# Reading a nanobody interface with a Rhizobium DUF86 protein

The target, a DUF86 domain-containing protein from Rhizobium: MSHGVITEIREARKVLLTLSIKDRELLVRRIVDEIHAVRNNDLSNGLFANSAGFDHLIAHTYDTIPSIARMDDENFGIVLDQFAELLNTVASILRGQPTVLH

The starting nanobody: QLQLVESGGGLVQAGGSLRLSCTASGSTDSMGWFRQGPGKEREFVAVIARKTGITFYVDSVKGRFTISRDNAKNTLYLQMNSLKSEDTAVYYCAAEKSRYDHDSLYWGKGTRVTVSS

Computed backbone of the complex, before any changes:
């Protein structure tokens, strides 16, 4: 799931100079859509239940996609790195949990 | 290969405190703690991101446990306060070497924490 978007971030980081503002907007939207999907799939686990900051980050990011996409290349790259870190941190939780497969 | 060494486990009375440490042999991305209690499956405890410092905790430890890290020392900490018998477990340090290396979650050998009444 999240590794597909993380891979997309890695590839975009390599070619920042080639990304249009529209390319950047679409990428950020795919990123926050994935973060939002991870939040929604935590229905009964409670992992994010007390993560009001997480919910505010999601809402704020949606509201600021145009501003994020219009950052200079250096700052946009930093934002992409922070998103990749967040997604990977959540993915590491999932990888570390035992699977209930029998 | 990335090596993780935990320390700080021991026997403590309920209501007491312990601080666990985990030293990594090299730089890491996210780091975290998992635990496995007697007769139970391993469960997530806490995780901390490297650059942003964003943390997540399992609900049962929120307000009692604090995760932190010292990136210069490649060291992860877990401050455990107000310990309960339910916190008795082997605590495992886990880390990723790189945020883009999806198959490389590394584990320590664990440190035992026993909370007596």

The site is mostly helical. It spans the target's L80 to P98, together with residues from H3 to R13 and a patch around F48. Numbering is sequential along each chain, with no antibody scheme. Every structure and outcome here comes from computational prediction, and none has been measured.

All mutations are in the binder. Each mutant is compared with the parent sequence, meaning the best design so far.

## R50→L

R50 hydrogen-bonds to the target's E85 through a backbone contact. Does its side chain matter?

Leucine is computed to be unfavorable. The mutant has no reliable placement on the target, so contacts cannot tell us why.

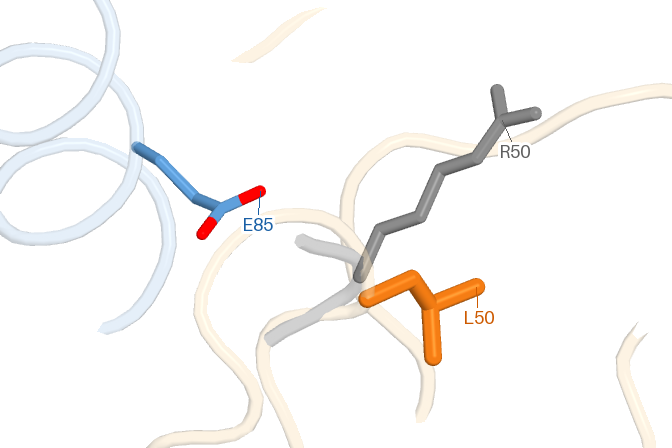
R50→L overlaid on the parent's pose, with the old side chain gray, the new one orange and target E85 blue. Here and below, any dashes link polar atoms that lie close in one sampled model; the description keeps to bonds found in a majority of the models.

## D29→N and F56→T

D29 hydrogen-bonds to the target's N88 but lies near its negatively charged E85. F56 rests against target F48, F54, L86, T89, V90 and I93. What happens if both become neutral, polar residues?

The pair scores below the parent sequence, and its binding geometry is uncertain. Threonine may cover the hydrophobic patch poorly, though we cannot separate the two mutations.

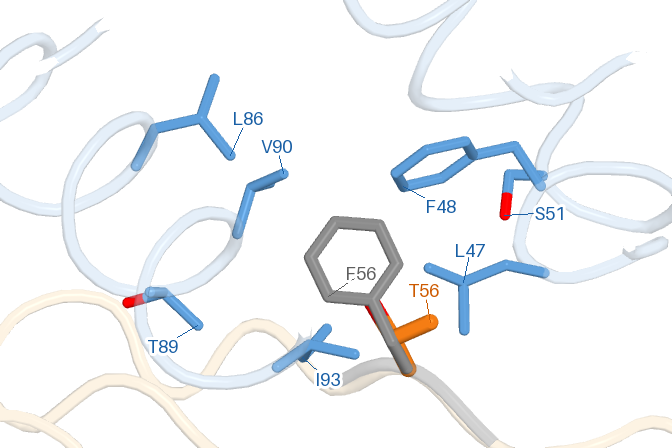
F56→T overlaid on the parent's pose, near target F48, L86 and I93.

## F56→Y

Suppose the ring facing that hydrophobic patch stays and gains a hydroxyl. How does tyrosine fare?

The calculation disfavors it and settles on no dependable complex. A plausible cause is the cost of burying a hydroxyl among nonpolar side chains without a good hydrogen-bond partner.

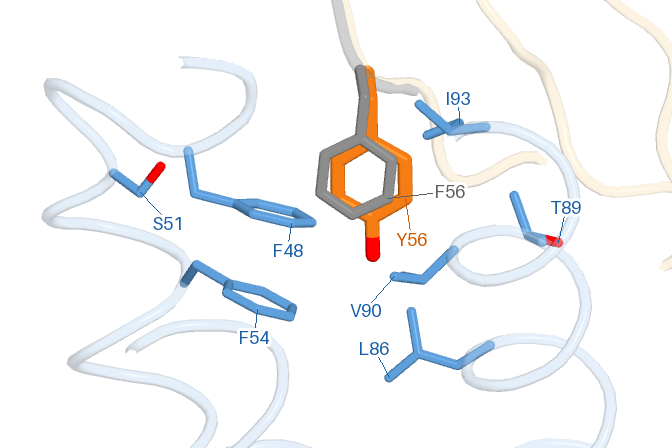
F56→Y among target F48, F54, L86 and I93.

## E96→L

E96 forms a salt bridge with the target's R95, hydrogen-bonds to its N88 and touches its S92. What comes of trading the charge for leucine?

The result is a large predicted gain, and this mutant becomes the parent sequence. L96 lies against target N88 and S92. Nearby, binder S30 switches its hydrogen bond from target S92 to T89, binder S98 gains a backbone bond with target N88, and binder R99 loses its salt bridge to target E85. Perhaps stripping water from glutamate costs more than its polar contacts repay.

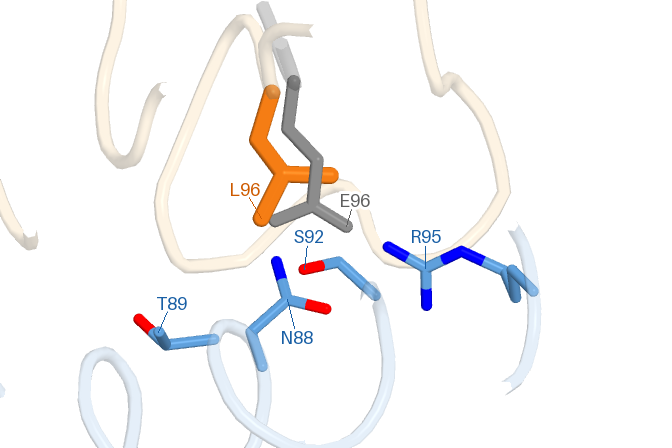
E96→L beside target N88, S92 and R95.

## R99→N

R99 now leans on the target's D81 and E85, with a backbone hydrogen bond to its N88. Would a shorter, neutral residue suit this spot?

Asparagine is predicted to be harmful. It keeps the contacts with target E85 and N88 but gives up D81, while binder D29 and F56 also lose some packing. It may be too short to cover this surface.

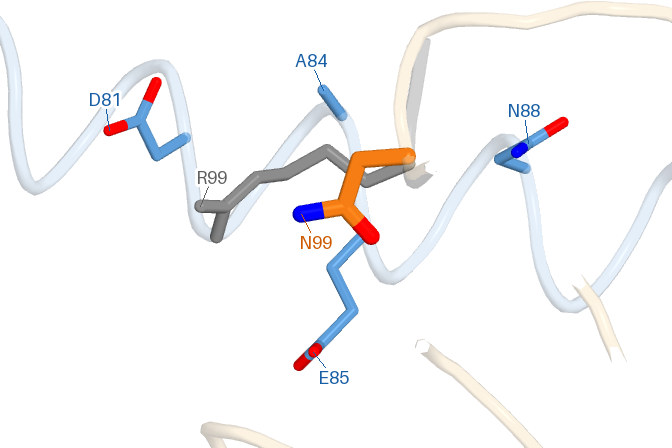
R99→N near target D81, A84, E85 and N88.

## S30→G and Y100→Q

S30 touches and hydrogen-bonds to target T89. Y100 lies against target I9, R10 and A84, with hydrogen bonds to R10 and D81. What if both shrink?

A large predicted loss follows, with no trustworthy bound arrangement. The ring may be needed to span two target segments, or glycine may loosen its loop; either mutation could be responsible.

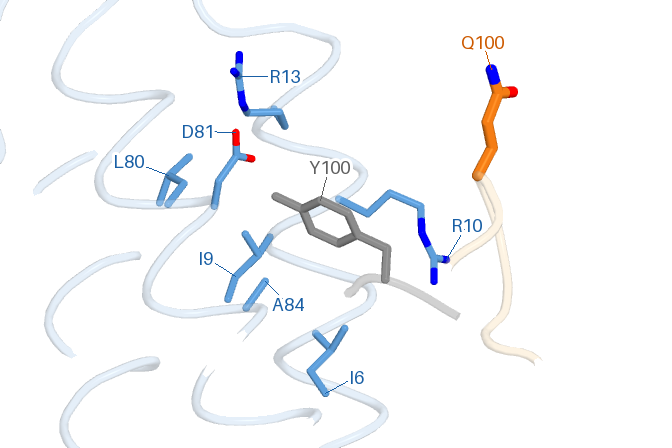
Y100→Q overlaid on the parent's pose, near target I9, R10, D81 and A84.

## A49→Y

Little A49 touches only the target's E85. What does a large aromatic residue do here?

It scores far below the parent sequence. Y49 reaches target E85, L86 and T89, but the binder shifts. Its K51 and T52 lose their backbone hydrogen bonds with target E85, and its V47 leaves target T89. The ring seems to wedge its neighbors away.

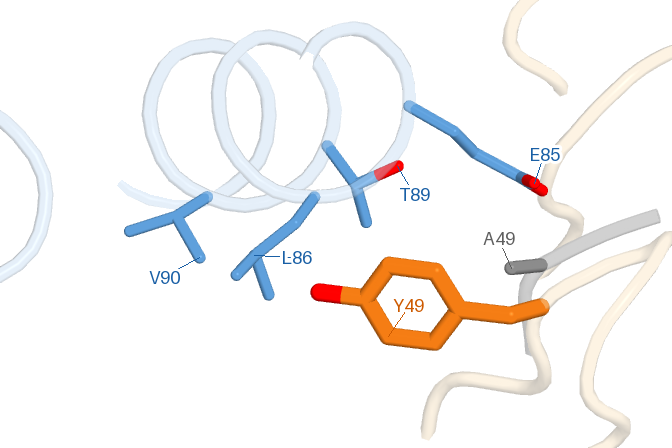
A49→Y facing target E85, L86 and T89.

## R99→E

Recall that R99 sits against the target's acidic D81 and E85. What would you expect from reversing its charge?

Glutamate is favored by the calculation and joins L96 in the parent sequence. E99 touches target A84 and E85 and keeps the backbone bond with N88. Binder R50 regains a backbone bond with target E85, while binder F56 and Y100 add packing. Better overall seating may outweigh the repulsion from target D81; charge alone does not explain this result.

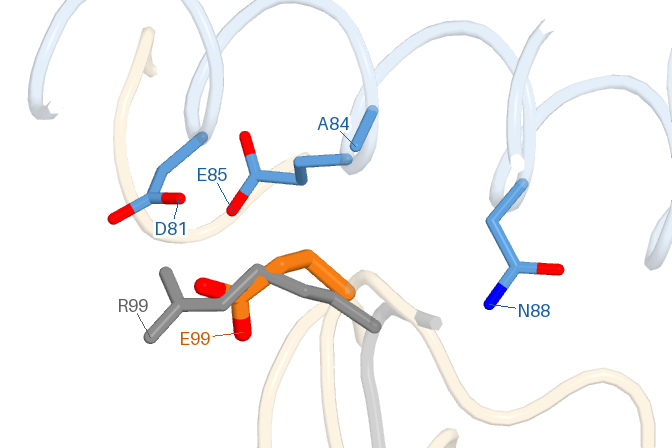
R99→E near target D81, A84, E85 and N88.

## T55→V

T55 only grazes the target's S51. Does replacing its hydroxyl with a methyl group make a difference?

The mutant scores about level with the parent sequence and is not carried forward. V55 makes a backbone hydrogen bond with target S51, but the similarly shaped side chain probably contributes little.

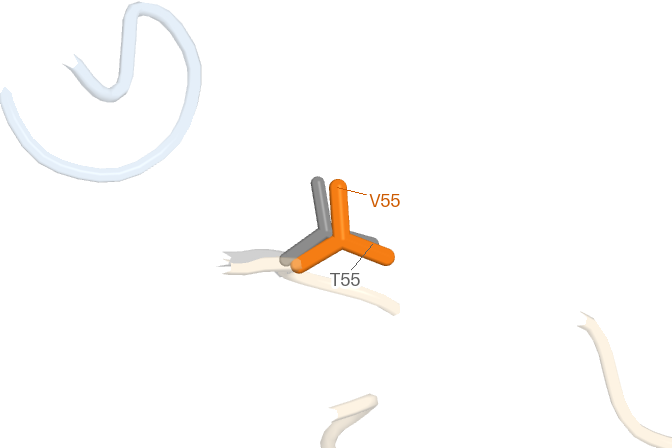
T55→V, with no target residue near enough to draw.

## A49→Y alongside E99

A49 still touches only target E85. With E99 now in the binder, how does tyrosine fare?

Again it is computed to be strongly unfavorable. Y49 contacts target E85, L86 and T89, and binder S30 gains a hydrogen bond to that E85. However, binder D29 loses packing there, and binder F44 loses its contacts with target Q97. Added bulk appears to disturb the fit elsewhere.

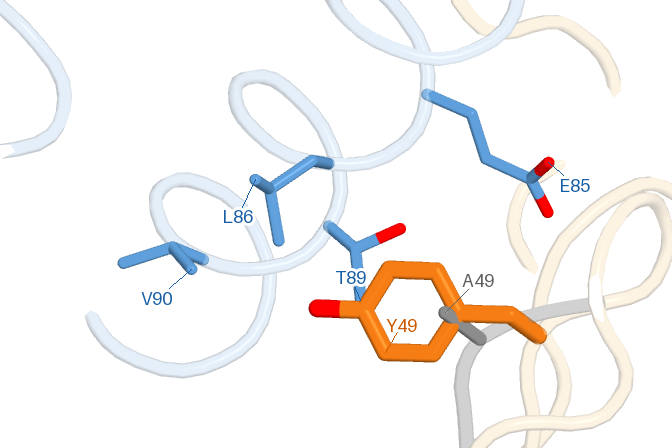
A49→Y beside target E85, L86, T89 and V90.

## K51→Y

K51 lies along the target's D81 and E85, with a backbone hydrogen bond to the latter. Can a ring do the same job?

Tyrosine is predicted to be very harmful. It retains the contacts with target E85 but no longer touches D81, and binder D29 loses its packing. A flexible, positive side chain likely suits this acidic spot better.

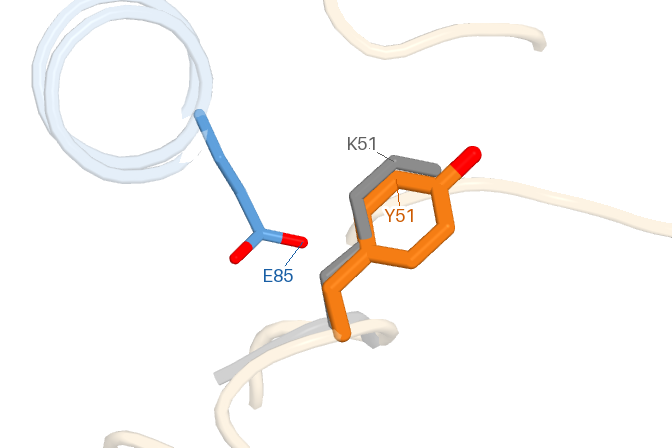
K51→Y beside target E85, with the parent overlaid on the mutant's pose.

## L96→F

L96 nestles against target N88 and S92. What about a larger hydrophobic residue?

The calculation strongly disfavors it. F96 keeps only target S92, and the binder moves. Its F56 and S98 gain contacts, while its D29, F44 and K51 lose packing. Shape seems to matter here as well as hydrophobicity.

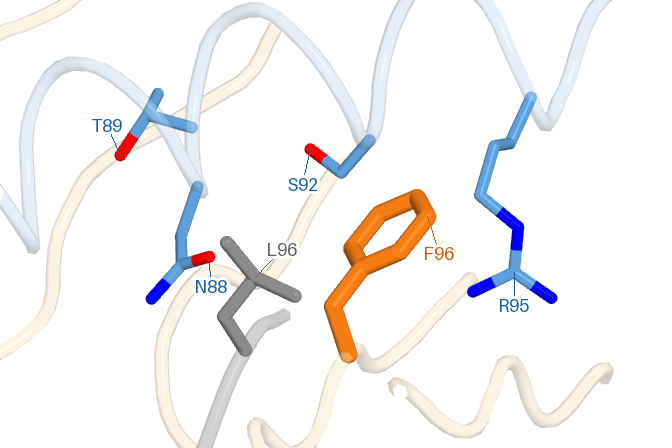
L96→F near target N88, S92 and R95.

## D101→E

D101 makes only glancing contact with target N88. How much can one extra methylene matter?

It brings a large predicted loss and leaves the binding mode unresolved. So faint a contact does not explain this; aspartate might help hold the loop's shape.

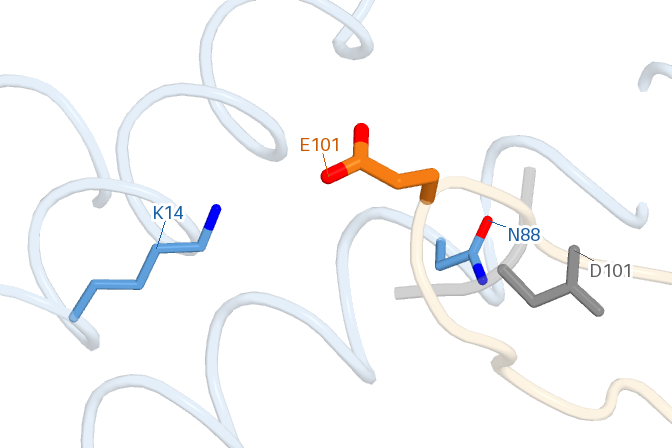
D101→E overlaid on the parent's pose, near target K14 and N88.

## I54→V

I54 just brushes the target's L57 and L86. What happens if it loses a carbon?

The change is predicted to be harmless but no help, so the parent sequence stays. V54 has no consistent target contact, and binder F56 leaves target S51. Those contacts are probably peripheral.

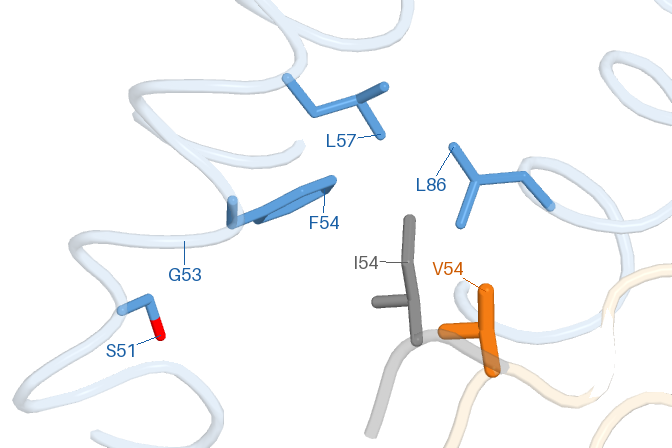
I54→V near target S51, L57 and L86.

## F56→M

In this parent sequence, F56 meets target F48, S51, F54, L86 and I93. Does the position need an aromatic ring?

Methionine scores about the same and is not adopted. It touches target F48 and V90, which suggests that nonpolar character matters more than aromaticity.

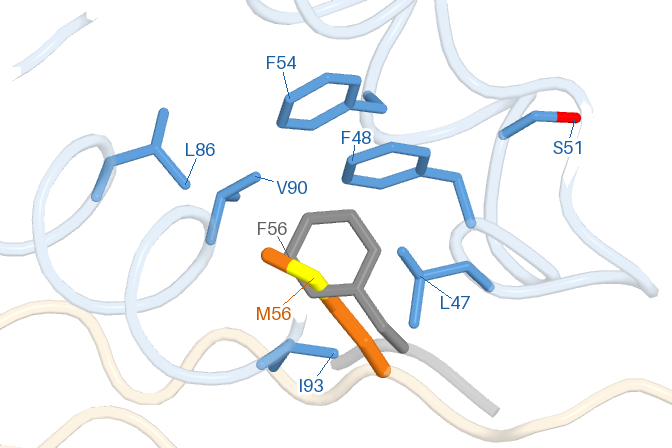
F56→M among target F48, L86, V90 and I93.

## R50→Y and F56→Y

R50 has its backbone bond with target E85, and F56 covers the patch around target F48. How do two tyrosines fare?

Together they are computed to be highly unfavorable, and no convincing complex emerges. This agrees with the loss for F56→Y alone, although the share due to R50→Y is unknown.

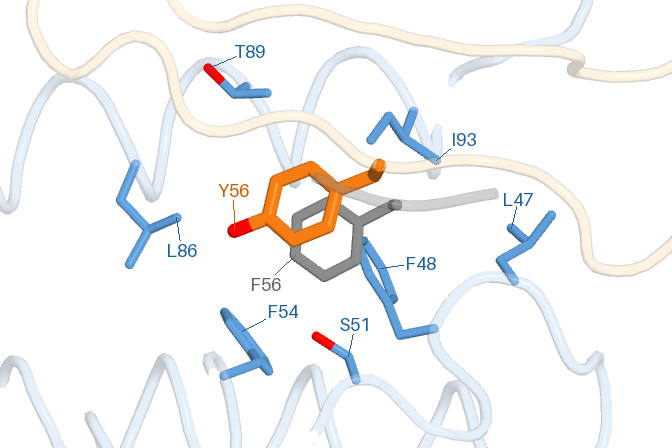
F56→Y near target F48, F54, L86 and I93.

## A49→L and H102→D

A49 touches target E85, while H102 rests on target H3 and I6. What follows from enlarging one and making the other acidic?

This mutant scores far below the parent sequence. L49 reaches target E85, L86 and T89, but binder T52 loses its backbone bond with that E85, and D102 makes no lasting contact. Crowding at 49, lost packing at 102, or both could account for it.

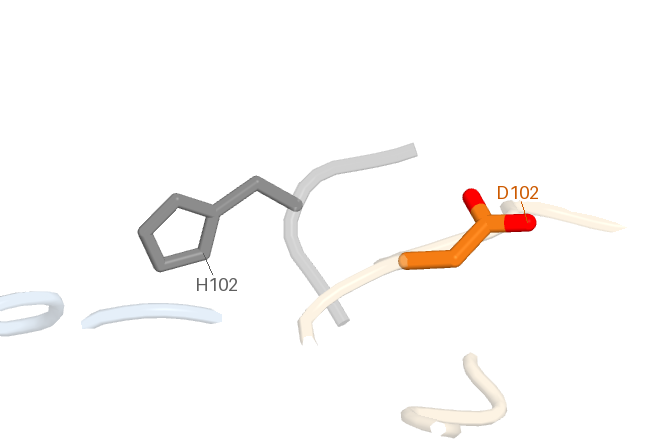
H102→D with the parent overlaid on the mutant's pose and no target residue near enough to draw.

## F56→I and H102→T

F56 sits on the target's hydrophobic patch, and H102 on its H3 and I6. What if both become smaller, beta-branched residues?

The pair is predicted to be helpful, and both mutations are kept. I56 meets target F48 and I93. T102 retains the packing against target H3 and I6, adding a hydrogen bond to H3 and a backbone bond with R95. Compact nonpolar packing and the added bonds may each help, but neither mutation is tested alone.

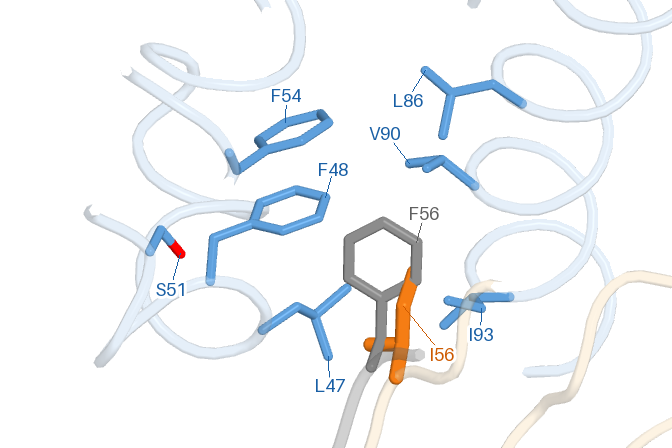
F56→I among target F48, L86 and I93.

## The resulting design

The best design overall carries F56→I, E96→L, R99→E and H102→T. It scores far above the start, and its interface is predicted with confidence.

Its sequence: QLQLVESGGGLVQAGGSLRLSCTASGSTDSMGWFRQGPGKEREFVAVIARKTGITIYVDSVKGRFTISRDNAKNTLYLQMNSLKSEDTAVYYCAALKSEYDTDSLYWGKGTRVTVSS

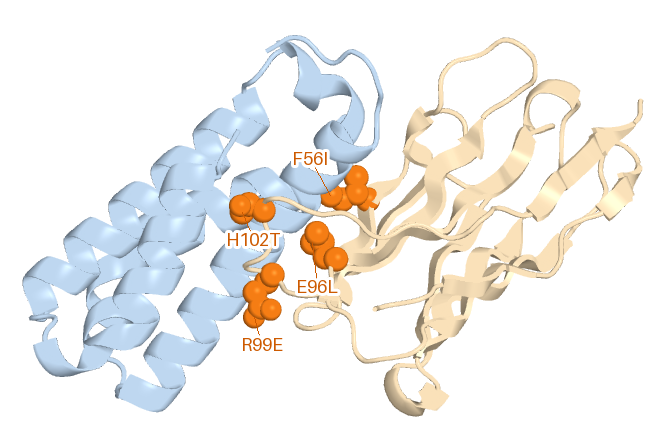
The final complex, with the target pale blue, the binder pale orange and side chains that differ from the start as orange spheres.

## What does this target want from a binder?

The predictions favor a close fit along the target helix bearing E85, N88 and S92. Binder residues 50 to 52 hold target E85 through backbone hydrogen bonds, with arginine preferred at 50, lysine at 51 and a small alanine beside them at 49. At binder position 96, leucine is favored over both glutamate and phenylalanine.

The target's hydrophobic patch around F48 and I93 is covered by binder F44, V47 and position 56, where the predictions favor a nonpolar side chain: phenylalanine, methionine or, together with T102, isoleucine. In the binder's third recognition loop, they favor E99 despite its acidic neighbors and support keeping D101. Y100 and T102 reach the target's N-terminal segment, though the evidence for each comes from paired mutations.

The changes to avoid, by these predictions, are bulk at binder position 49, a ring at 51 or 96, a hydroxyl at 56, asparagine at 99 and a longer acid at 101. Conservative changes at 54 and 55 make little computed difference.